The target is a PhzF family phenazine biosynthesis protein from the Terrabacteria group.

Target sequence: MTDIRVYHVDAFTTEKFGGNAAGVVLGGEFLTEDDMQSIAKELNLPESVFLLPAHDKKADYRVKYFTPTEEVNFCGHATVGLTWLLATELGLAKERSGVVLETKIGHVPVEWHEEKRQGR

Starting nanobody, numbered sequentially along the chain: QVQLVESGGGSAQPGGSLRLSCAVSGSGFDIVLMGWFRQAPGKQRELVARIYPADGRTNYADSVKGRFTISRDNGWNTVYLQSNSLKPEDSAVYYCNVVVWVGGGGILRKYWGQGTQVTVSS

The two are predicted to dock like this:
Amino acid sequence: MTDIRVYHVDAFTTEKFGGNAAGVVLGGEFLTEDDMQSIAKELNLPESVFLLPAHDKKADYRVKYFTPTEEVNFCGHATVGLTWLLATELGLAKERSGVVLETKIGHVPVEWHEEKRQGR
Amino acid sequence: QVQLVESGGGSAQPGGSLRLSCAVSGSGFDIVLMGWFRQAPGKQRELVARIYPADGRTNYADSVKGRFTISRDNGWNTVYLQSNSLKPEDSAVYYCNVVVWVGGGGILRKYWGQGTQVTVSS
């Protein structure tokens, strides 16, 4: 893949929009950690998460989290944004109830649930 | 559209030097990452050096640290790799690589040069 896709996703904590934005970066498997840090600095969002191929066959993906200035071990709101993107824009909710992410703090299962029983 | 033109390759004796150049041209893009990769026959392409426009940082593969220097001109149109103290294991095709924002954002696109051969006699 020649393109790296970058999404700005608002992580909601209430019914109204007011959460922190997170960067979600797909297709960056050739990027080094220093490359990812530089992209996160350019994005200048509170945190960005990079979706990478998993090393471990027990995980679906590997993820790394960056602020504009440093890597962090885990970021909940960026993970919420990533999970939303995987479930909705990438359609994984149609096929499965969640994924297992390989992170610096270990394997993290994440599941998506319908926020409401309002269909789609 | 982005075009990359590499030059400066060739043959060298062990301990010699070559300076590689990569001229970046085109419009409608902002450069995010610049660097050099190399590929020897039968091997995977490997990173040699990066330069990061946002803060000017550089990064090098362990095998070339202290011998190679990446730099750029003030306009960010040309990136250089000064390759000193060359060894036979440095023989490879060297590729310029840039990653750019295209259009109004949302897509980062990577571009590769055509490659320039560096041959260090054994």
């Amino acid at each position: 893949m020649t393109d790296i896709r970058v999404y700005h996703v608002d992580a909601f904590t209430t019914e109204k929009f007011g959460g922190n934005a997170a960067g979600v970066v797909l297709g960056g498997e050739f990027l080094t950690e220093d490359d990812m840090q530089s992209i996160a600095k350019e994005l200048n969002l509170p945190e960005s998460v990079f979706l990478l191929p998993a090393h471990d066959k027990k995980a679906d993906y590997r993820v790394k989290y960056f602020t504009p200035t440093e890597e962090v071990n885990f970021c909940g709101h960026a993970t919420v944004g990533l999970t939303w993107l995987l479930a909705t824009e990438l359609g994984l909710a149609k096929e499965r109830s969640g994924v297992v992410l390989e992170t610096k703090i270990g394997h993290v299962p994440v599941e998506w649930h319908e926020e409401k029983r309002q269909g789609r | 559209q982005v075009q990359l033109v590499e030059s400066g390759g060739g043959s060298a004796q062990p301990g010699g030097s070559l300076r590689l150049s990569c001229a970046v041209s085109g419009s409608g893009f902002d450069i995010v990452l610049m660097g050099w990769f190399r590929q020897a026959p039968g091997k995977q392409r490997e990173l040699v050096a990066r330069i990061y426009p946002a803060d000017g940082r550089t990064n090098y593969a362990d095998s070339v640290k202290g011998r190679f220097t990446i730099s750029r001109d003030n306009g960010w149109n040309t990136v250089y790799l000064q390759s000193n103290s060359l060894k036979p294991e440095d023989s490879a095709v060297y590729y310029c690589n840039v990653v750019v924002w295209v259009g109004g954002g949302g897509i980062l696109r990577k571009y590769w040069g055509q490659g320039t051969q560096v041959t260090v006699s054994s």

All structures and binding outcomes here are predictions from computer-generated interfaces, and none is a measurement.

## Mutant 1: A54I

The binder's A54, in CDR2, only grazes target E42. Its replacement with isoleucine is predicted to favor binding. I54 rests against target K41 and E42, so the gain probably comes from a larger nonpolar side chain covering the hydrocarbon stems of these charged residues. The mutant becomes the working design.

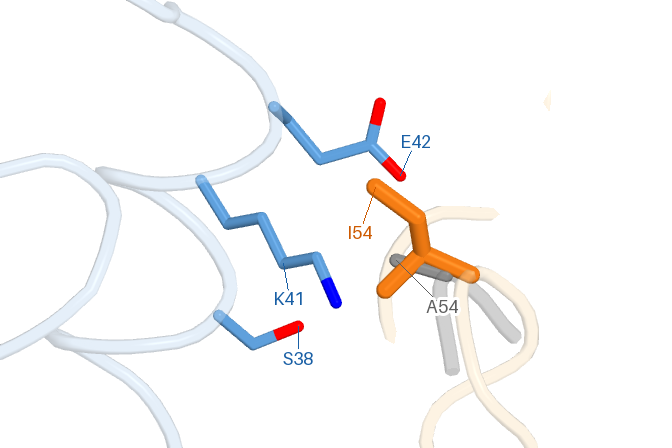
A54I beside target S38, K41 and E42, with the old side chain gray, the new one orange and target residues blue. Throughout, dashed lines are the polar contacts of just the one model drawn; the text counts only contacts that most of the models share.

## Mutant 2: D55L

This edit puts leucine in place of a CDR2 aspartate that forms a salt bridge with target K41. The variant is predicted to bind far less strongly than the working design. No reliable binding arrangement emerges, possibly because leucine cannot pair with the lysine's positive charge. D55 stays.

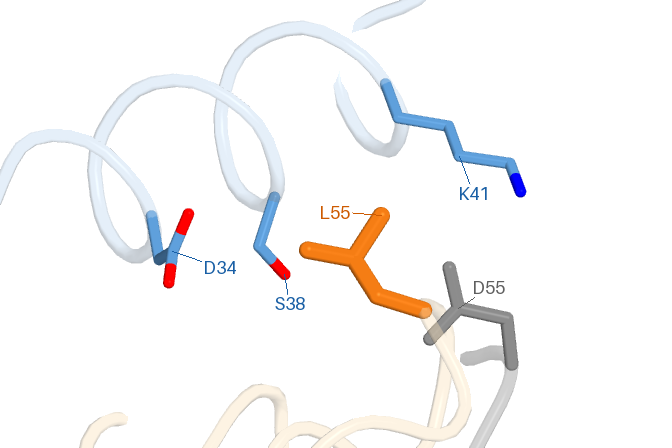
D55L with target D34, S38 and K41.

## Mutant 3: D55N

Asparagine keeps roughly the shape of binder D55, the partner of target K41, but removes its charge. The mutant is expected to bind much less tightly than the working design and is dropped. It too cannot be placed on the target with confidence. Together, the two substitutions suggest that the negative charge itself matters.

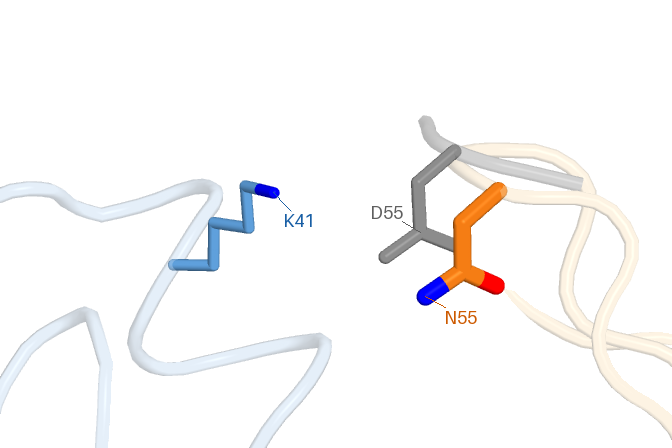
D55N with target K41.

## Mutant 4: Y52W

Y52 in CDR2 lies against the target's helical D34, D35 and S38, and hydrogen-bonds to the side chain and backbone of D35. For Y52W, the prediction is strongly unfavorable, and tyrosine is retained. The new contacts are uncertain, but tryptophan is bulkier and lacks the hydroxyl, so it may fit this polar patch poorly.

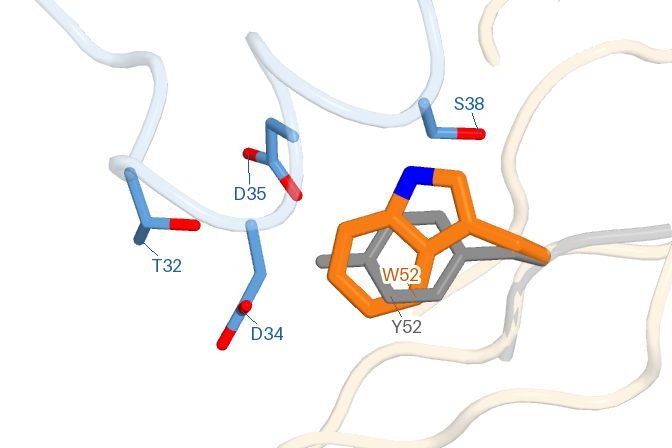
Y52W laid onto the earlier design's pose, with target T32, D34, D35 and S38.

## Mutant 5: V99L and G106N

Both edits are in CDR3, where V99 contacts target F30 and G106 makes a backbone hydrogen bond with target V6. The predicted effect is favorable, and both are carried forward.

L99 lightly brushes target I4, L31 and I39, while N106 keeps the backbone bond. Binder R109 gains contact with target M1, and binder K110 trades packing against target F30 for a hydrogen bond to its backbone. The loop may sit better overall, but neither edit can be credited alone.

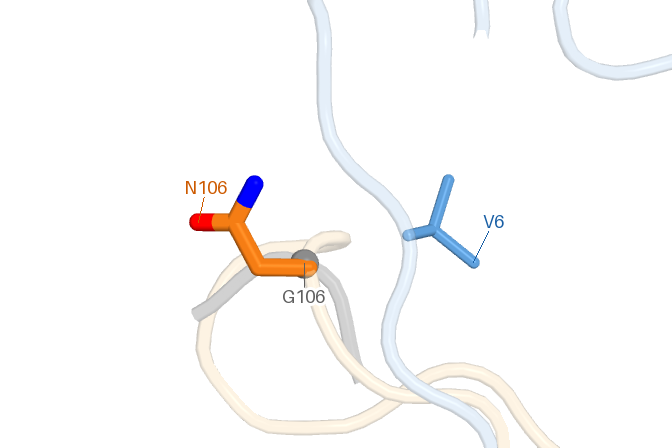
G106N with target V6.

## Mutant 6: L33P and Y52V

L33 in CDR1 touches target D35, while binder Y52 hydrogen-bonds to that residue and also contacts target D34 and S38. The double variant is predicted to bind far more weakly and is discarded. The models settle on no dependable complex. Proline may distort the binder's backbone, and valine lacks tyrosine's ring and hydroxyl, but their effects cannot be separated.

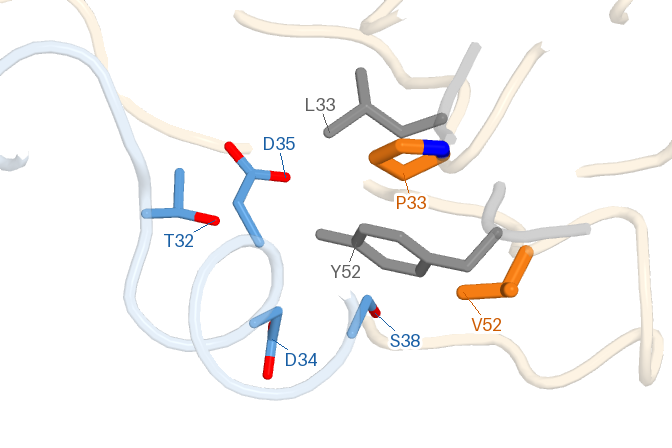
Y52V and L33P with target T32, D34, D35 and S38.

## Mutant 7: V32R

Arginine replaces a CDR1 valine that sits against target E42. The mutant is expected to bind much less tightly than the working design, so V32 remains.

R32 keeps the contact and adds a salt bridge to E42. However, binder R57 and W101 lose their respective hydrogen bonds to target S38 and E42, and binder L108 loses its packing with target I4. Accommodating the long side chain seems to cost more than the charge pair returns.

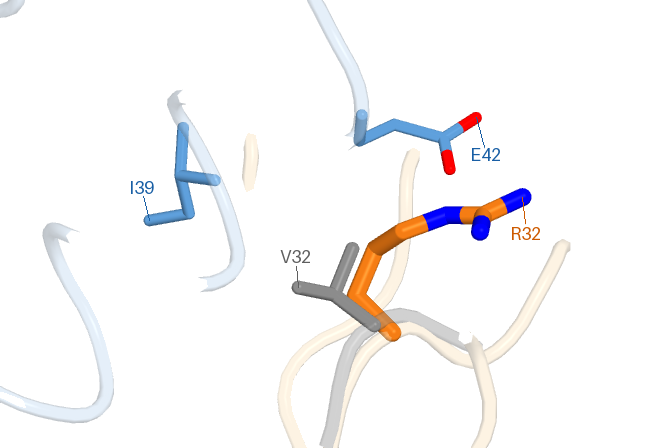
V32R with target I39 and E42.

## Mutant 8: K110T

K110 in CDR3 pairs backbone to backbone with target T2 and hydrogen-bonds to the backbone of target F30. For K110T, the computed call is favorable, and the edit joins the working design. T110 makes only slight contact with T2 in this model, so the contacts do not explain the gain.

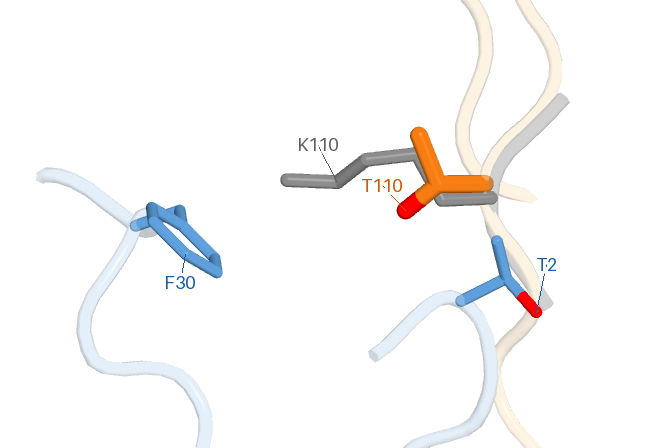
K110T with target T2 and F30.

## Mutant 9: L33A

This edit shortens the CDR1 leucine lying against target D35. It is predicted to favor binding and is kept. A33 hardly reaches D35, but binder Y52 gains a hydrogen bond to target T32, and binder L99 now nestles against target L31 and D35. Removing bulk may let these neighbors settle closer to the target.

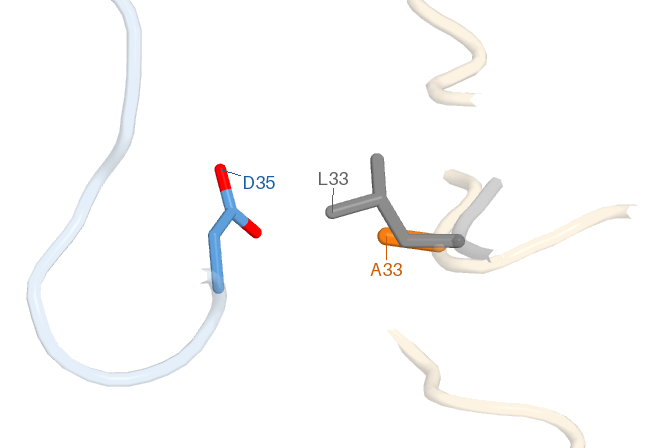
L33A with target D35.

## Mutant 10: V32A and T110A

Alanine replaces both binder V32, which contacts target E42, and binder T110, which now hydrogen-bonds to the backbone of target T2. The variant is predicted to bind about as strongly as the working design and is not adopted.

A32 skims target S38 and E42, and A110 keeps the backbone pairing. Binder N106 gains a hydrogen bond to target V6, while the bonds from binder Y52 to target T32 and binder R57 to target S38 disappear, as does binder L99's packing with target L31. These changes may be minor or may offset one another.

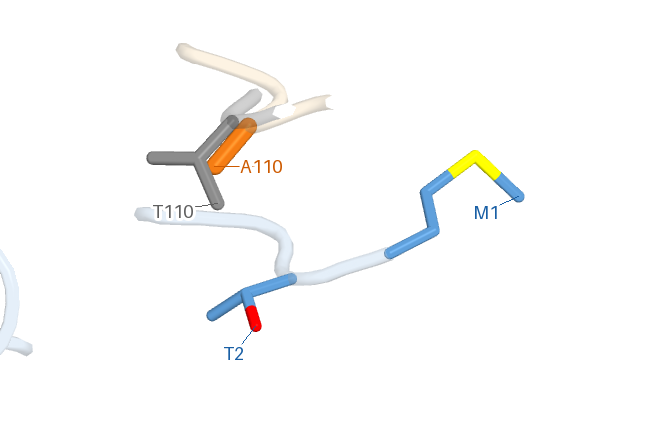
T110A with target M1 and T2.

## Mutant 11: V32R and T110L

The same binder positions, facing target E42 and T2, now receive arginine and leucine. The mutant is expected to bind less tightly than the working design and is set aside.

R32 forms a salt bridge with E42, and L110 keeps the backbone pairing while reaching target I4 and F30. Binder Y52 swaps its hydrogen bond to target T32 for one to the backbone of target D34. Binder I54 loses its packing against target K41 and E42, a plausible cost, although this mutant isolates neither edit.

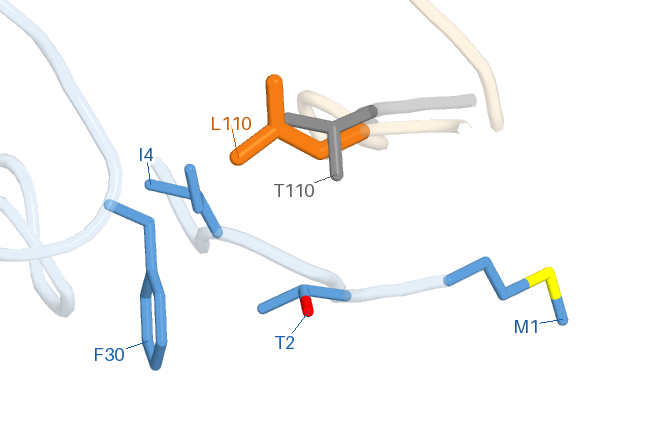
T110L with target M1, T2, I4 and F30.

## Mutant 12: V32R

Binder V32, still against target E42, is changed alone in the updated working design. The prediction is unfavorable, and valine stays. The salt bridge forms again and binder F37 meets target T32, but binder Y52 loses its bond to T32 and binder I54 its packing with target K41 and E42. Arginine alone thus appears sufficient to disturb neighboring contacts.

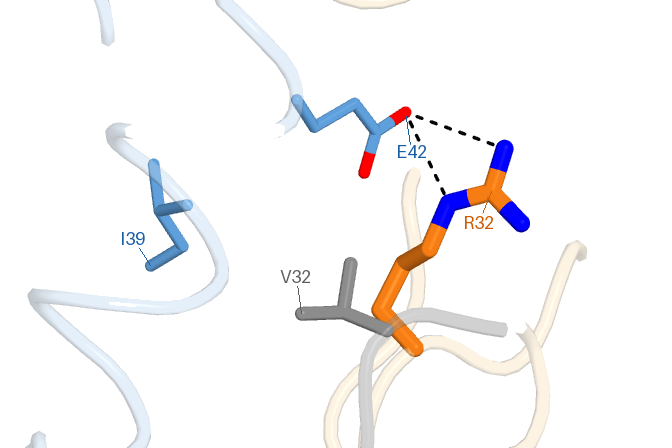
V32R with target I39 and E42.

## Mutant 13: T110Y

This edit places an aromatic ring at binder position 110, where threonine bonds to the backbone of target T2. The predicted effect is unfavorable, and the edit is dropped. Y110 leans on target I4 and F30 and hydrogen-bonds to the backbones of target F30 and L31. The pairing with T2 is gone, and the new contacts may not compensate.

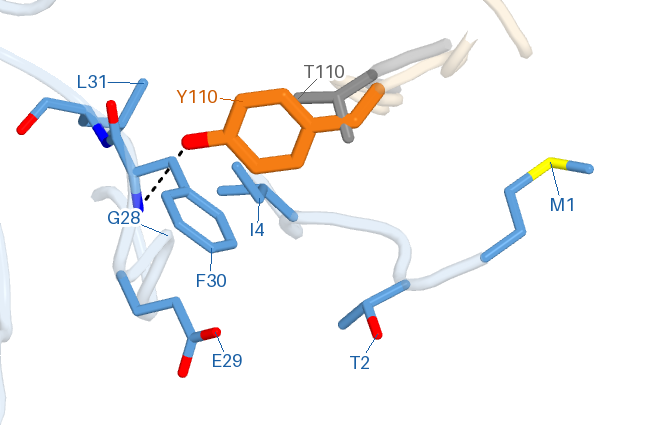
T110Y with target M1, T2, I4, G28, E29, F30 and L31.

## Mutant 14: L99F

L99 in CDR3 fits against target L31 and D35. The phenylalanine variant is predicted to bind far less strongly, so leucine is retained. F99 contacts target I4 and L31 but leaves D35, and binder T110 exchanges a hydrogen bond to target T2 for packing. The rigid ring may be too bulky for this space.

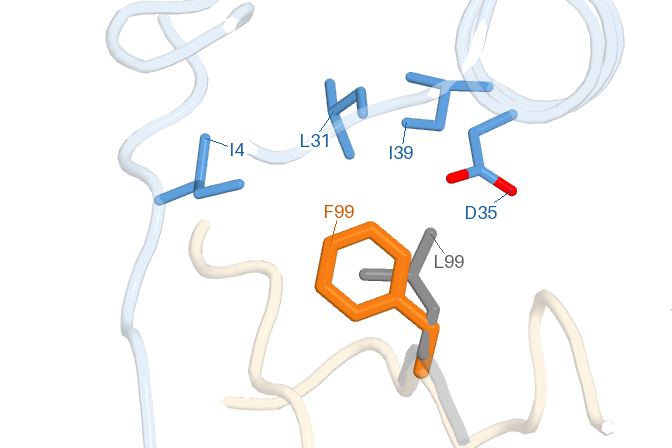
L99F with target I4, L31, D35 and I39.

## Mutant 15: D30S and T110L

D30 in CDR1 has no consistent target contact, while binder T110 bonds to target T2. The double mutant is expected to bind much as the working design does, and neither edit is kept. S30 also makes no lasting contact. L110 preserves the backbone pairing and touches target T2 and F30, and binder L99 reaches target I39, with no evident net benefit.

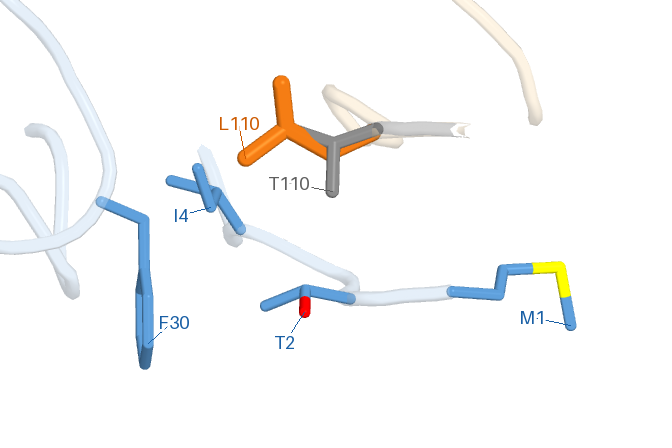
T110L with target M1, T2, I4 and F30.

## Mutant 16: T110L

Here the only edit is leucine for binder T110, the partner of target T2. The computed call is neutral, and threonine stays. L110 again keeps the backbone pairing and contacts target T2 and F30, while binder R50 and L99 add packing with target D35 and I39, respectively. The extra packing may simply balance the loss of threonine's side-chain hydrogen bond.

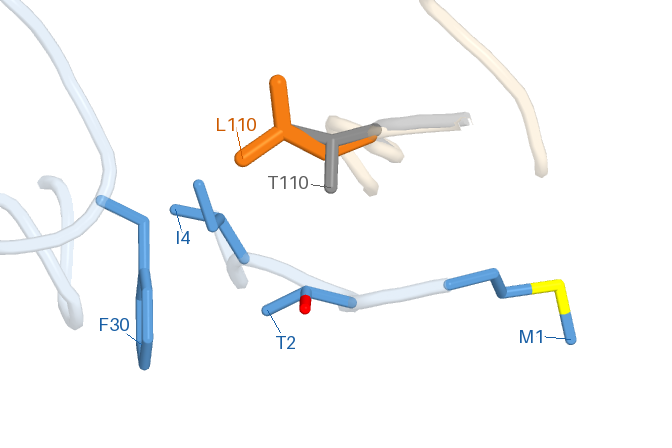
T110L with target M1, T2, I4 and F30.

## Mutant 17: W101K

Lysine replaces a CDR3 tryptophan that covers target V6, I39, E42 and L43 and hydrogen-bonds to E42. The edit is predicted to weaken binding and is rejected. K101 makes only a salt bridge with E42, and binder T110 loses a hydrogen bond to target T2. A charge pair probably cannot replace the ring's broad nonpolar contact.

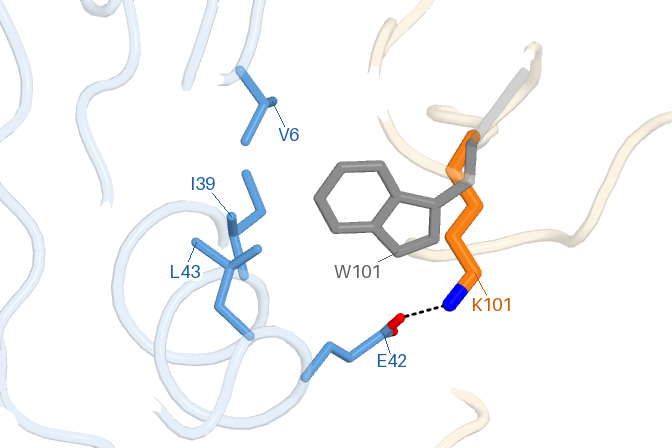
W101K with target V6, I39, E42 and L43.

## Mutant 18: G105T

G105 in CDR3 makes no persistent contact with the target. The threonine variant is predicted to bind about as strongly, leaving the working design unchanged. T105 hydrogen-bonds to target H8 and touches target L43, and binder N106 adds a bond to the backbone of target V6. Losing glycine's backbone freedom may offset these additions.

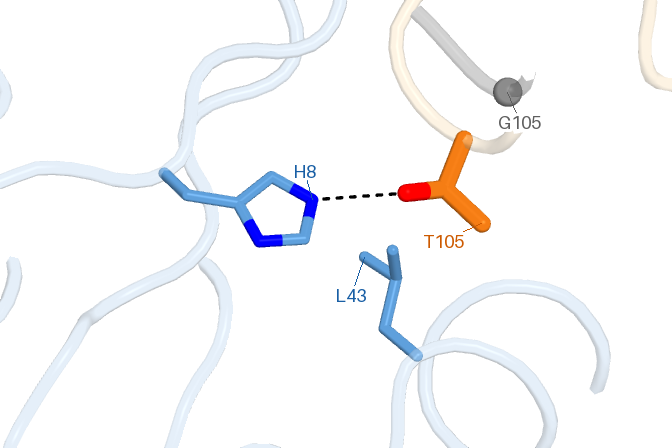
G105T with target H8 and L43.

## The final design

The best design is mutant 9, which carries L33A, A54I, V99L, G106N and K110T. It is predicted to bind far better than the starting nanobody, and its interface is modelled with confidence.

Final sequence: QVQLVESGGGSAQPGGSLRLSCAVSGSGFDIVAMGWFRQAPGKQRELVARIYPIDGRTNYADSVKGRFTISRDNGWNTVYLQSNSLKPEDSAVYYCNVLVWVGGGNILRTYWGQGTQVTVSS

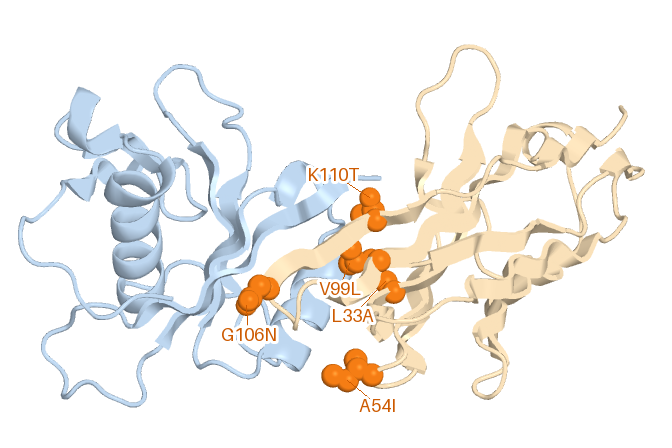
The final complex, with the target pale blue, the binder pale orange and side chains that differ from the start as orange spheres.

Along the target's helix, the predictions favor a binder with a negative charge at 55 for target K41, tyrosine at 52 against target D35, and a nonpolar side chain such as isoleucine at 54. A small residue at 33 appears to leave these contacts room. Binder R50 and R57 pair with target D35 and D34, though neither is varied here.

Along the target's strand, the models favor CDR3 backbone pairing from positions 106, 108 and 110 to target V6, I4 and T2. Binder L99, W101 and L108 cover the adjoining nonpolar surface, and threonine and leucine serve about equally at 110.

The predictions disfavor removing the binder's charge at 55, or placing tryptophan at 52, arginine at 32, phenylalanine at 99, lysine at 101 or tyrosine at 110. In particular, a new salt bridge to target E42 does not appear worth the existing packing it displaces.